A tyrosine on a strand of the target, a bacterial YCII-related domain-containing protein, lay in the middle of the site where this nanobody was modelled, with a helix alongside it.

Target sequence: MKKFVVMLKDKKAGELTQELLIQHIEHLRKMNDEGKLFICGPFKDNDKAIQIILCESLGEAINLVESDPFVKEGYYATYEVSELLEANEENNWLIDIPQTKDNLT

Starting nanobody: ELQLVESGGGLVQAGGSLTVSCAASGDILSYDTLGWSRQAPGKERELVAEIKSDGSTRYADTVKGRFTISRDNAKNTLYLQMNSLKPEDTAMYYCAAESIAPGLFRIHWGQGTQVTVSG

Backbone model:
């Protein structure tokens, strides 16, 4: 399982109906029940939101985000999906991976 | 910061023709794929047509032979020529710009323009 960071941007202020919100929540619940949602939430700036999706590929992550009613109805006009290389104690904070070595001066 | 603004929608009779346009505030050549999608009431947004940076095109089966996507790079404008229109073509039409790189996908959408085909 890989982690994909979804950034939802360019919210259409004033276009959130209760029906759209409920549909979005059901989408989130489905992903969570399937073990595919790590964390999500809006940022305090009230313009962007994040989802971290657990799946096997970028293509699967794109399909999941495009199933989100907030994306399907265009409530967020822009979104990005990025694969996250998680740094933690178990992988020694990624000190030895090729990307880190390529960035070192 | 790419802004996409669609125009040219309206009411047209079945069998008629219409061209919709998408004006971009930025350089559309910097994106890998430009396209048109549509969404009818109660339906999911679906791909209609796309044009890649190399000029190659792809169309949904439901519009092949009737719709033509094109772009004017000097004007930063994307077009969709729609001929032989049917009531089933009634939808909000959205312009989109996509870029993809290793481990990254990005898409920008316009606000849409309404096309209504009366039958």
């Amino acid at each position: 399982m890989k982690k994909f960071v979804v950034m939802l941007k360019d919210k259409k202020a004033g276009e959130l109906t209760q029906e759209l919100l409920i549909q979005h929540i059901e989408h989130l619940r489905k992903m969570n029940d399937e073990g595919k949602l790590f964390i999500c939430g809006p940022f305090k700036d009230n313009d962007k939101a994040i989802q971290i999706i657990l799946c096997e590929s970028l293509g699967e992550a794109i399909n999941l985000v495009e199933s989100d009613p907030f994306v399907k109805e265009g409530y967020y006009a822009t979104y990005e999906v990025s694969e996250l290389l998680e740094a933690n104690e178990e992988n020694n904070w990624l000190i030895d991976i090729p990307q880190t070595k390529d960035n070192l001066t | 910061e790419l802004q996409l603004v669609e125009s040219g929608g309206g009411l047209v009779q079945a069998g008629g023709s219409l061209t919709v346009s998408c004006a971009a505030s930025g350089d559309i050549l910097s994106y890998d794929t430009l396209g048109w999608s549509r969404q009818a009431p109660g339906k999911e947004r679906e791909l209609v047509a796309e044009i890649k940076s190399d000029g190659s095109t792809r169309y949904a089966d439901t519009v092949k032979g009737r719709f033509t996507i094109s772009r004017d790079n000097a004007k930063n404008t994307l077009y969709l020529q729609m001929n032989s229109l049917k009531p089933e073509d009634t939808a909000m039409y959205y312009c989109a710009a996509e870029s993809i790189a290793p481990g990254l996908f990005r898409i920008h959408w316009g606000q849409g323009t309404q096309v209504t085909v009366s039958g």

Nothing was measured in a lab: every structure and every effect was a computed prediction. Residues are numbered sequentially along each chain, not by an antibody scheme.

At the start, the binder's third hypervariable loop, CDR3, ran along the strand. Binder Gly103, Phe105, Ile107 and the adjoining framework residue Trp109 made backbone hydrogen bonds to target Glu83, Val81, Tyr79 and Ala77, respectively. Binder Arg106 and Glu44 formed salt bridges with target Glu80 and Lys72, in that order.

The binder with I107K was predicted to be a stronger hit than the starting design. In CDR3, lysine kept isoleucine's backbone bond and packing with target Tyr79, while binder Ile100 gained contact with target Leu58. Lysine's hydrocarbon stem can lie against a ring, and its charge may have suited this acidic site. This variant became the current lead.

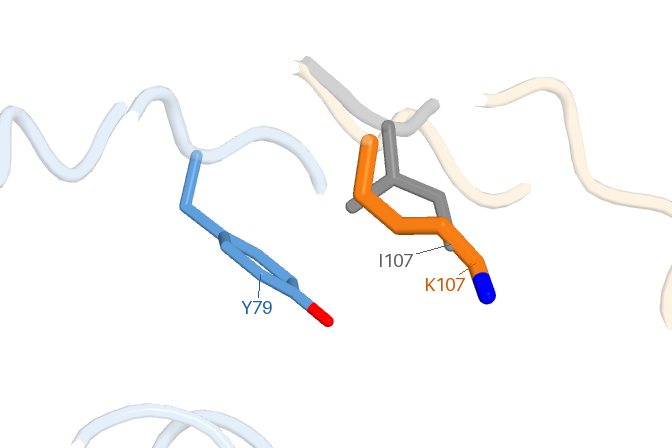
I107K beside target Tyr79, with the old side chain gray, the new one orange and the target residue blue. Only one of the repeated predictions is pictured each time, with dashes for its possible hydrogen bonds; a bond that most other predictions lack is treated as absent in the text.

With R106K included, the binder was expected to track the current lead closely. In these models, both arginine and lysine at this CDR3 position simply rested against target Glu80, which may explain the tie. Binder His108 lost its packing against target Thr78 at no evident cost. Arg106 stayed.

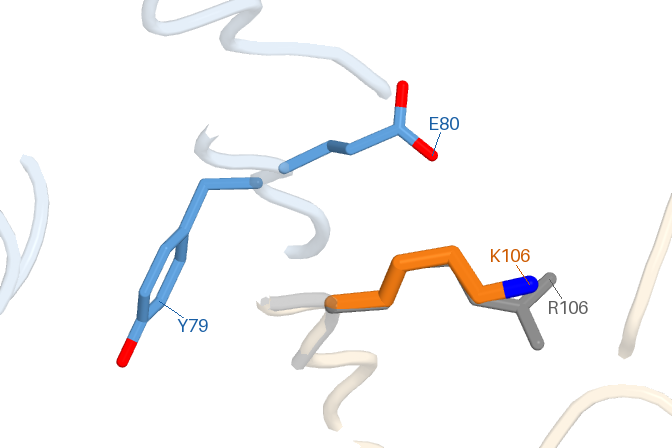
R106K with target Tyr79 and Glu80.

In the K107N variant, the predicted interaction with the target was greatly weakened. The binder could not be placed reliably, so there were no new contacts to interpret. Asparagine is short and neutral, and probably could not stand in for lysine along target Tyr79.

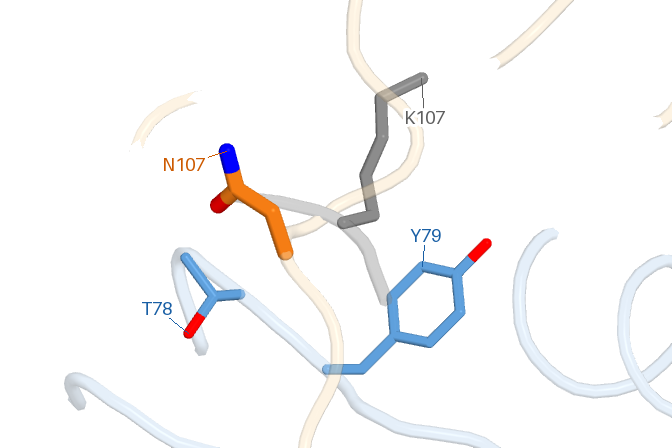
K107N with target Thr78 and Tyr79.

The computed outcome of F105Y was a less stable complex. In CDR3, Phe105 had nestled against target Ile62, Tyr79 and Val81. Tyrosine kept these contacts and the backbone bond, and added a hydrogen bond to target Glu66, but binder Ile100 came away from target Leu58. The new bond perhaps failed to repay the cost of fitting a hydroxyl beside a hydrophobic patch.

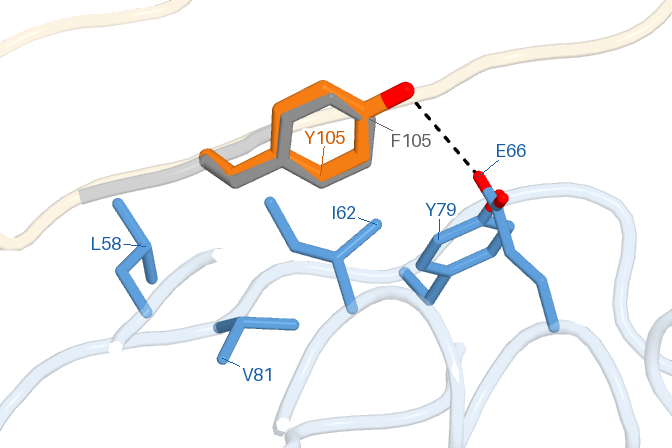
F105Y with target Leu58, Ile62, Glu66, Tyr79 and Val81.

The binder with A101S was predicted to match the current lead. Both alanine and serine at this CDR3 position only grazed target Leu58, so the hydroxyl apparently had little to act on. Alanine was retained.

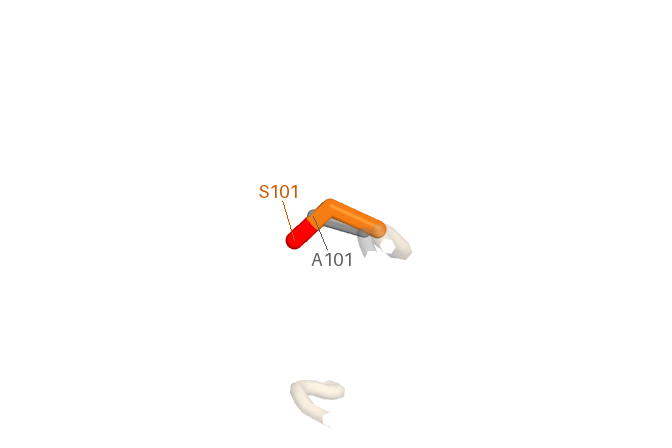
A101S, with no target residue near enough to draw.

The binder with F105N was a far weaker predicted hit than the current lead. No dependable model of the complex emerged. A small polar amide was presumably a poor substitute for the ring that had covered target Ile62, Tyr79 and Val81.

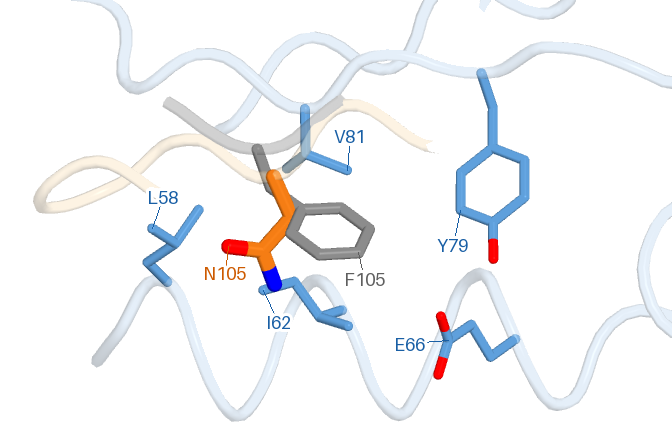
F105N laid onto the earlier design's pose, with target Leu58, Ile62, Glu66, Tyr79 and Val81.

With L104F included, the binder was expected to outbind the current lead. The CDR3 leucine had packed against target Ser82, whereas phenylalanine only brushed target Leu58, Glu80, Val81 and Ser82. Binder His108 also lost its packing with target Thr78. These contacts did not explain the gain, but the replacement was carried forward alongside I107K.

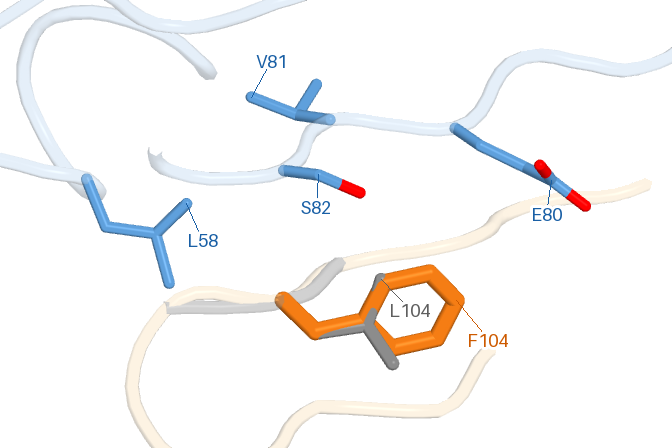
L104F with target Leu58, Glu80, Val81 and Ser82.

In the A101S variant of this new lead, the modelled interaction was preserved. Serine, like alanine, hardly reached target Leu58, and it was not kept.

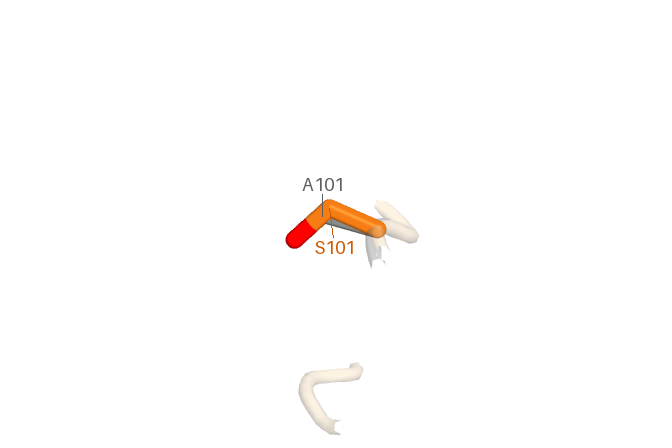
A101S, with no target residue within drawing range.

The computed outcome of S99Y was a more stable complex. Neither side chain at this CDR3 position made lasting contact with the target. However, binder Phe104 now settled against target Ser82, and binder His108 regained its packing with target Thr78. The tyrosine may have acted indirectly, by supporting the shape of the loop. This variant became the current lead.

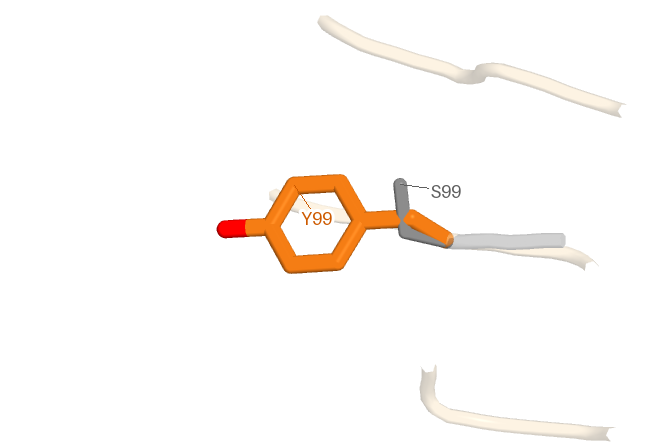
S99Y, with no target residue close enough to show.

The binder with A101S, now on the Tyr99 background, matched the current lead in predicted binding. Contact with target Leu58 was marginal before and after, again suggesting that this hydroxyl mattered little. Ala101 remained.

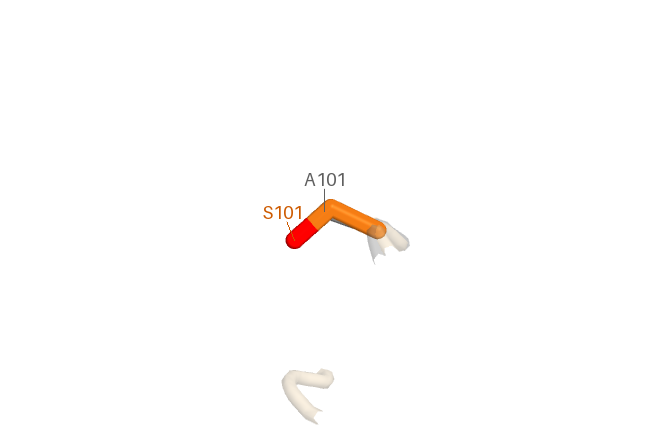
A101S, with the target too distant to be drawn.

The binder with F105N, made from the updated lead, was predicted to be a far weaker hit. Asparagine kept the backbone bond to target Val81 and the contact with Ile62, and hydrogen-bonded to Tyr79, but lost the ring's packing against Tyr79 and Val81. Binder Lys107 gained a salt bridge with target Glu66, while binder Ile100 left target Leu58. The new polar contacts apparently could not make up for the lost hydrophobic ones.

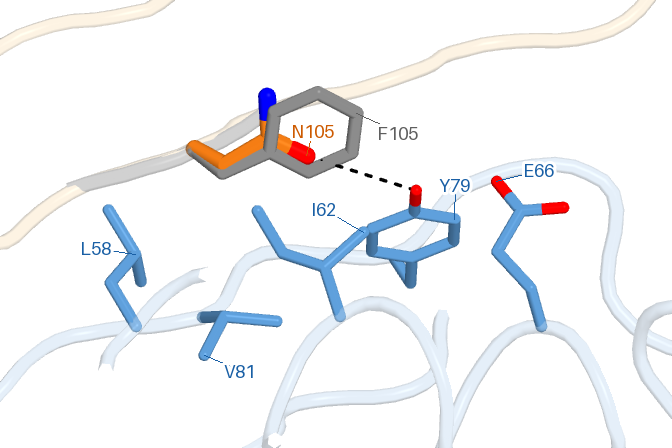
F105N with target Leu58, Ile62, Glu66, Tyr79 and Val81.

As long as F105T was included, the binder was expected to fall far short of the current lead. Threonine preserved the backbone bond and still touched target Ile62 and Val81, but no longer packed against Tyr79. Again binder Lys107 paired with target Glu66, and binder Ile100 lost target Leu58. Taken with asparagine and tyrosine, this suggested that the position needed both bulk and a nonpolar tip.

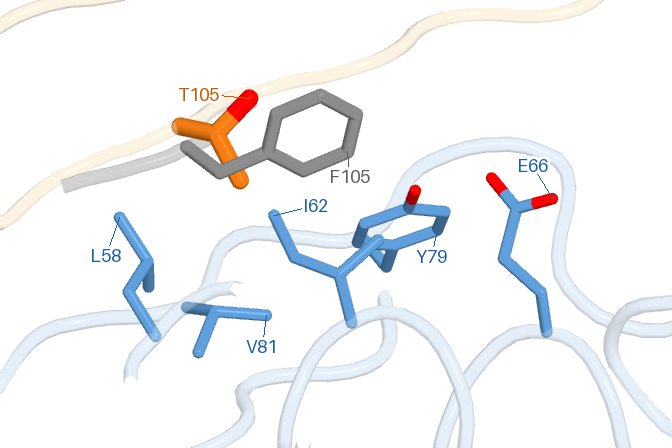
F105T with target Leu58, Ile62, Glu66, Tyr79 and Val81.

In the G103F variant, the predicted interaction was about as strong as before. This CDR3 position kept its backbone bond to target Glu83, and the new ring leaned on that same residue. There was evidently room for it, though covering a charged, probably exposed side chain may have offered little. Glycine stayed.

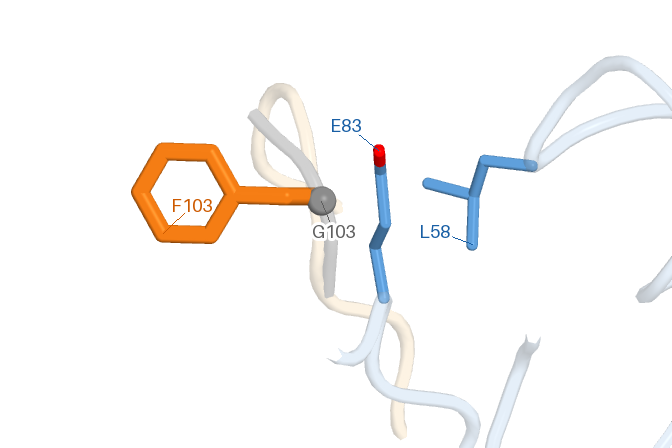
G103F with target Leu58 and Glu83.

The F104Y replacement left the computed stability of the complex essentially unchanged. In the current lead, Phe104 lay against target Glu80 and Ser82. Tyrosine did likewise and added a hydrogen bond to Glu80, which may merely have replaced bonds to water. Phe104 was retained.

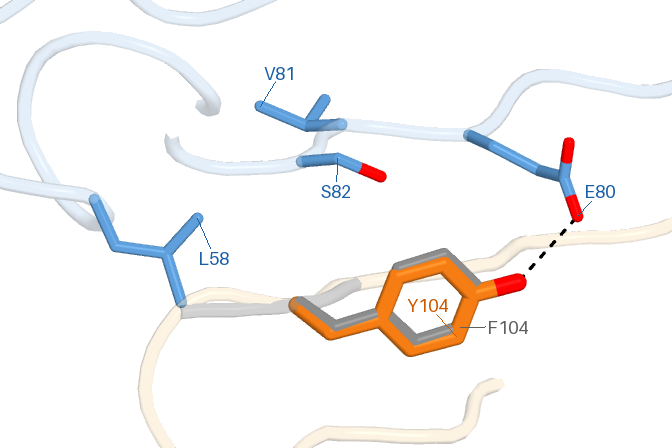
F104Y with target Leu58, Glu80, Val81 and Ser82.

The binder with K107Q was predicted to underperform the current lead by a wide margin. Glutamine kept the backbone bond and packing with target Tyr79 and added a hydrogen bond to it. Elsewhere, binder Ile100 and His108 lost their packing against target Leu58 and Thr78, respectively. Both the missing charge and a less snug loop could have contributed.

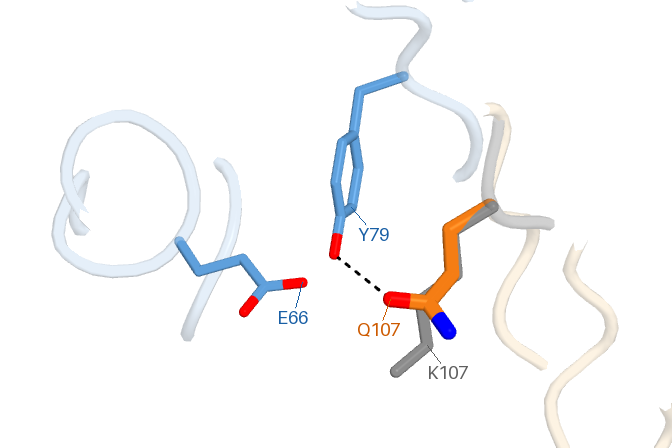
K107Q with target Glu66 and Tyr79.

The binder with K107L was a weaker predicted hit than the current lead. Leucine reproduced lysine's backbone bond and packing with target Tyr79, so the contacts alone gave no reason. At this position, the two hydrophobic residues had ranked below lysine and the two amides far below it. One reading was that both a nonpolar stem and a positive tip helped, although Lys107 formed no salt bridge in the current lead.

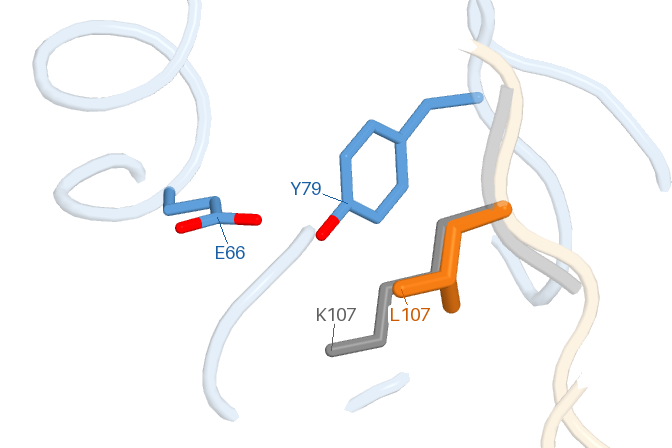
K107L with target Glu66 and Tyr79.

The best design overall combined I107K, L104F and S99Y: ELQLVESGGGLVQAGGSLTVSCAASGDILSYDTLGWSRQAPGKERELVAEIKSDGSTRYADTVKGRFTISRDNAKNTLYLQMNSLKPEDTAMYYCAAEYIAPGFFRKHWGQGTQVTVSG

It ranked far above the start in predicted binding, and its interface was modelled with moderate confidence. The backbone pairing along the strand persisted. Binder Arg106 formed a salt bridge with target Glu80, and binder His108 hydrogen-bonded to target Thr78. The binder's framework Glu1 paired with target Lys9, while also lying near the like charges of target Asp10 and Glu80.

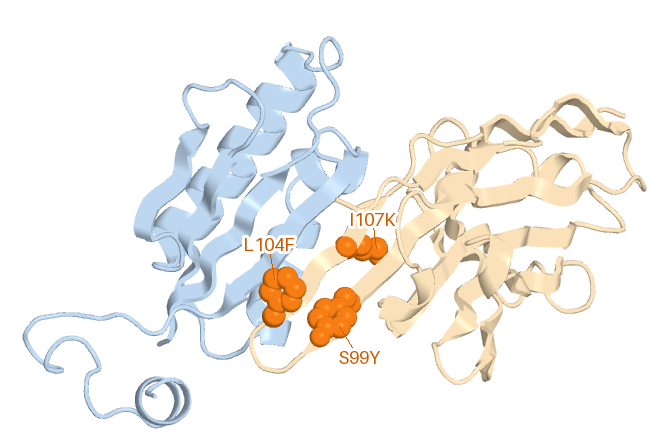
The final complex, with the target pale blue, the binder pale orange and the side chains that differ from the start as orange spheres.

For this target, the predictions favored a binder whose positions 103, 105, 107 and 109 paired by their backbones with the target strand from Ala77 to Glu83. They favored phenylalanine at 105, over target Ile62, Tyr79 and Val81, and lysine at 107, along Tyr79. In support, they preferred an aromatic ring at binder position 104 and tyrosine at 99, while tolerating serine at 101, phenylalanine at 103 and lysine at 106. The replacements to avoid were small or polar-tipped residues at 105 and neutral ones, especially amides, at 107, even when they offered an extra hydrogen bond.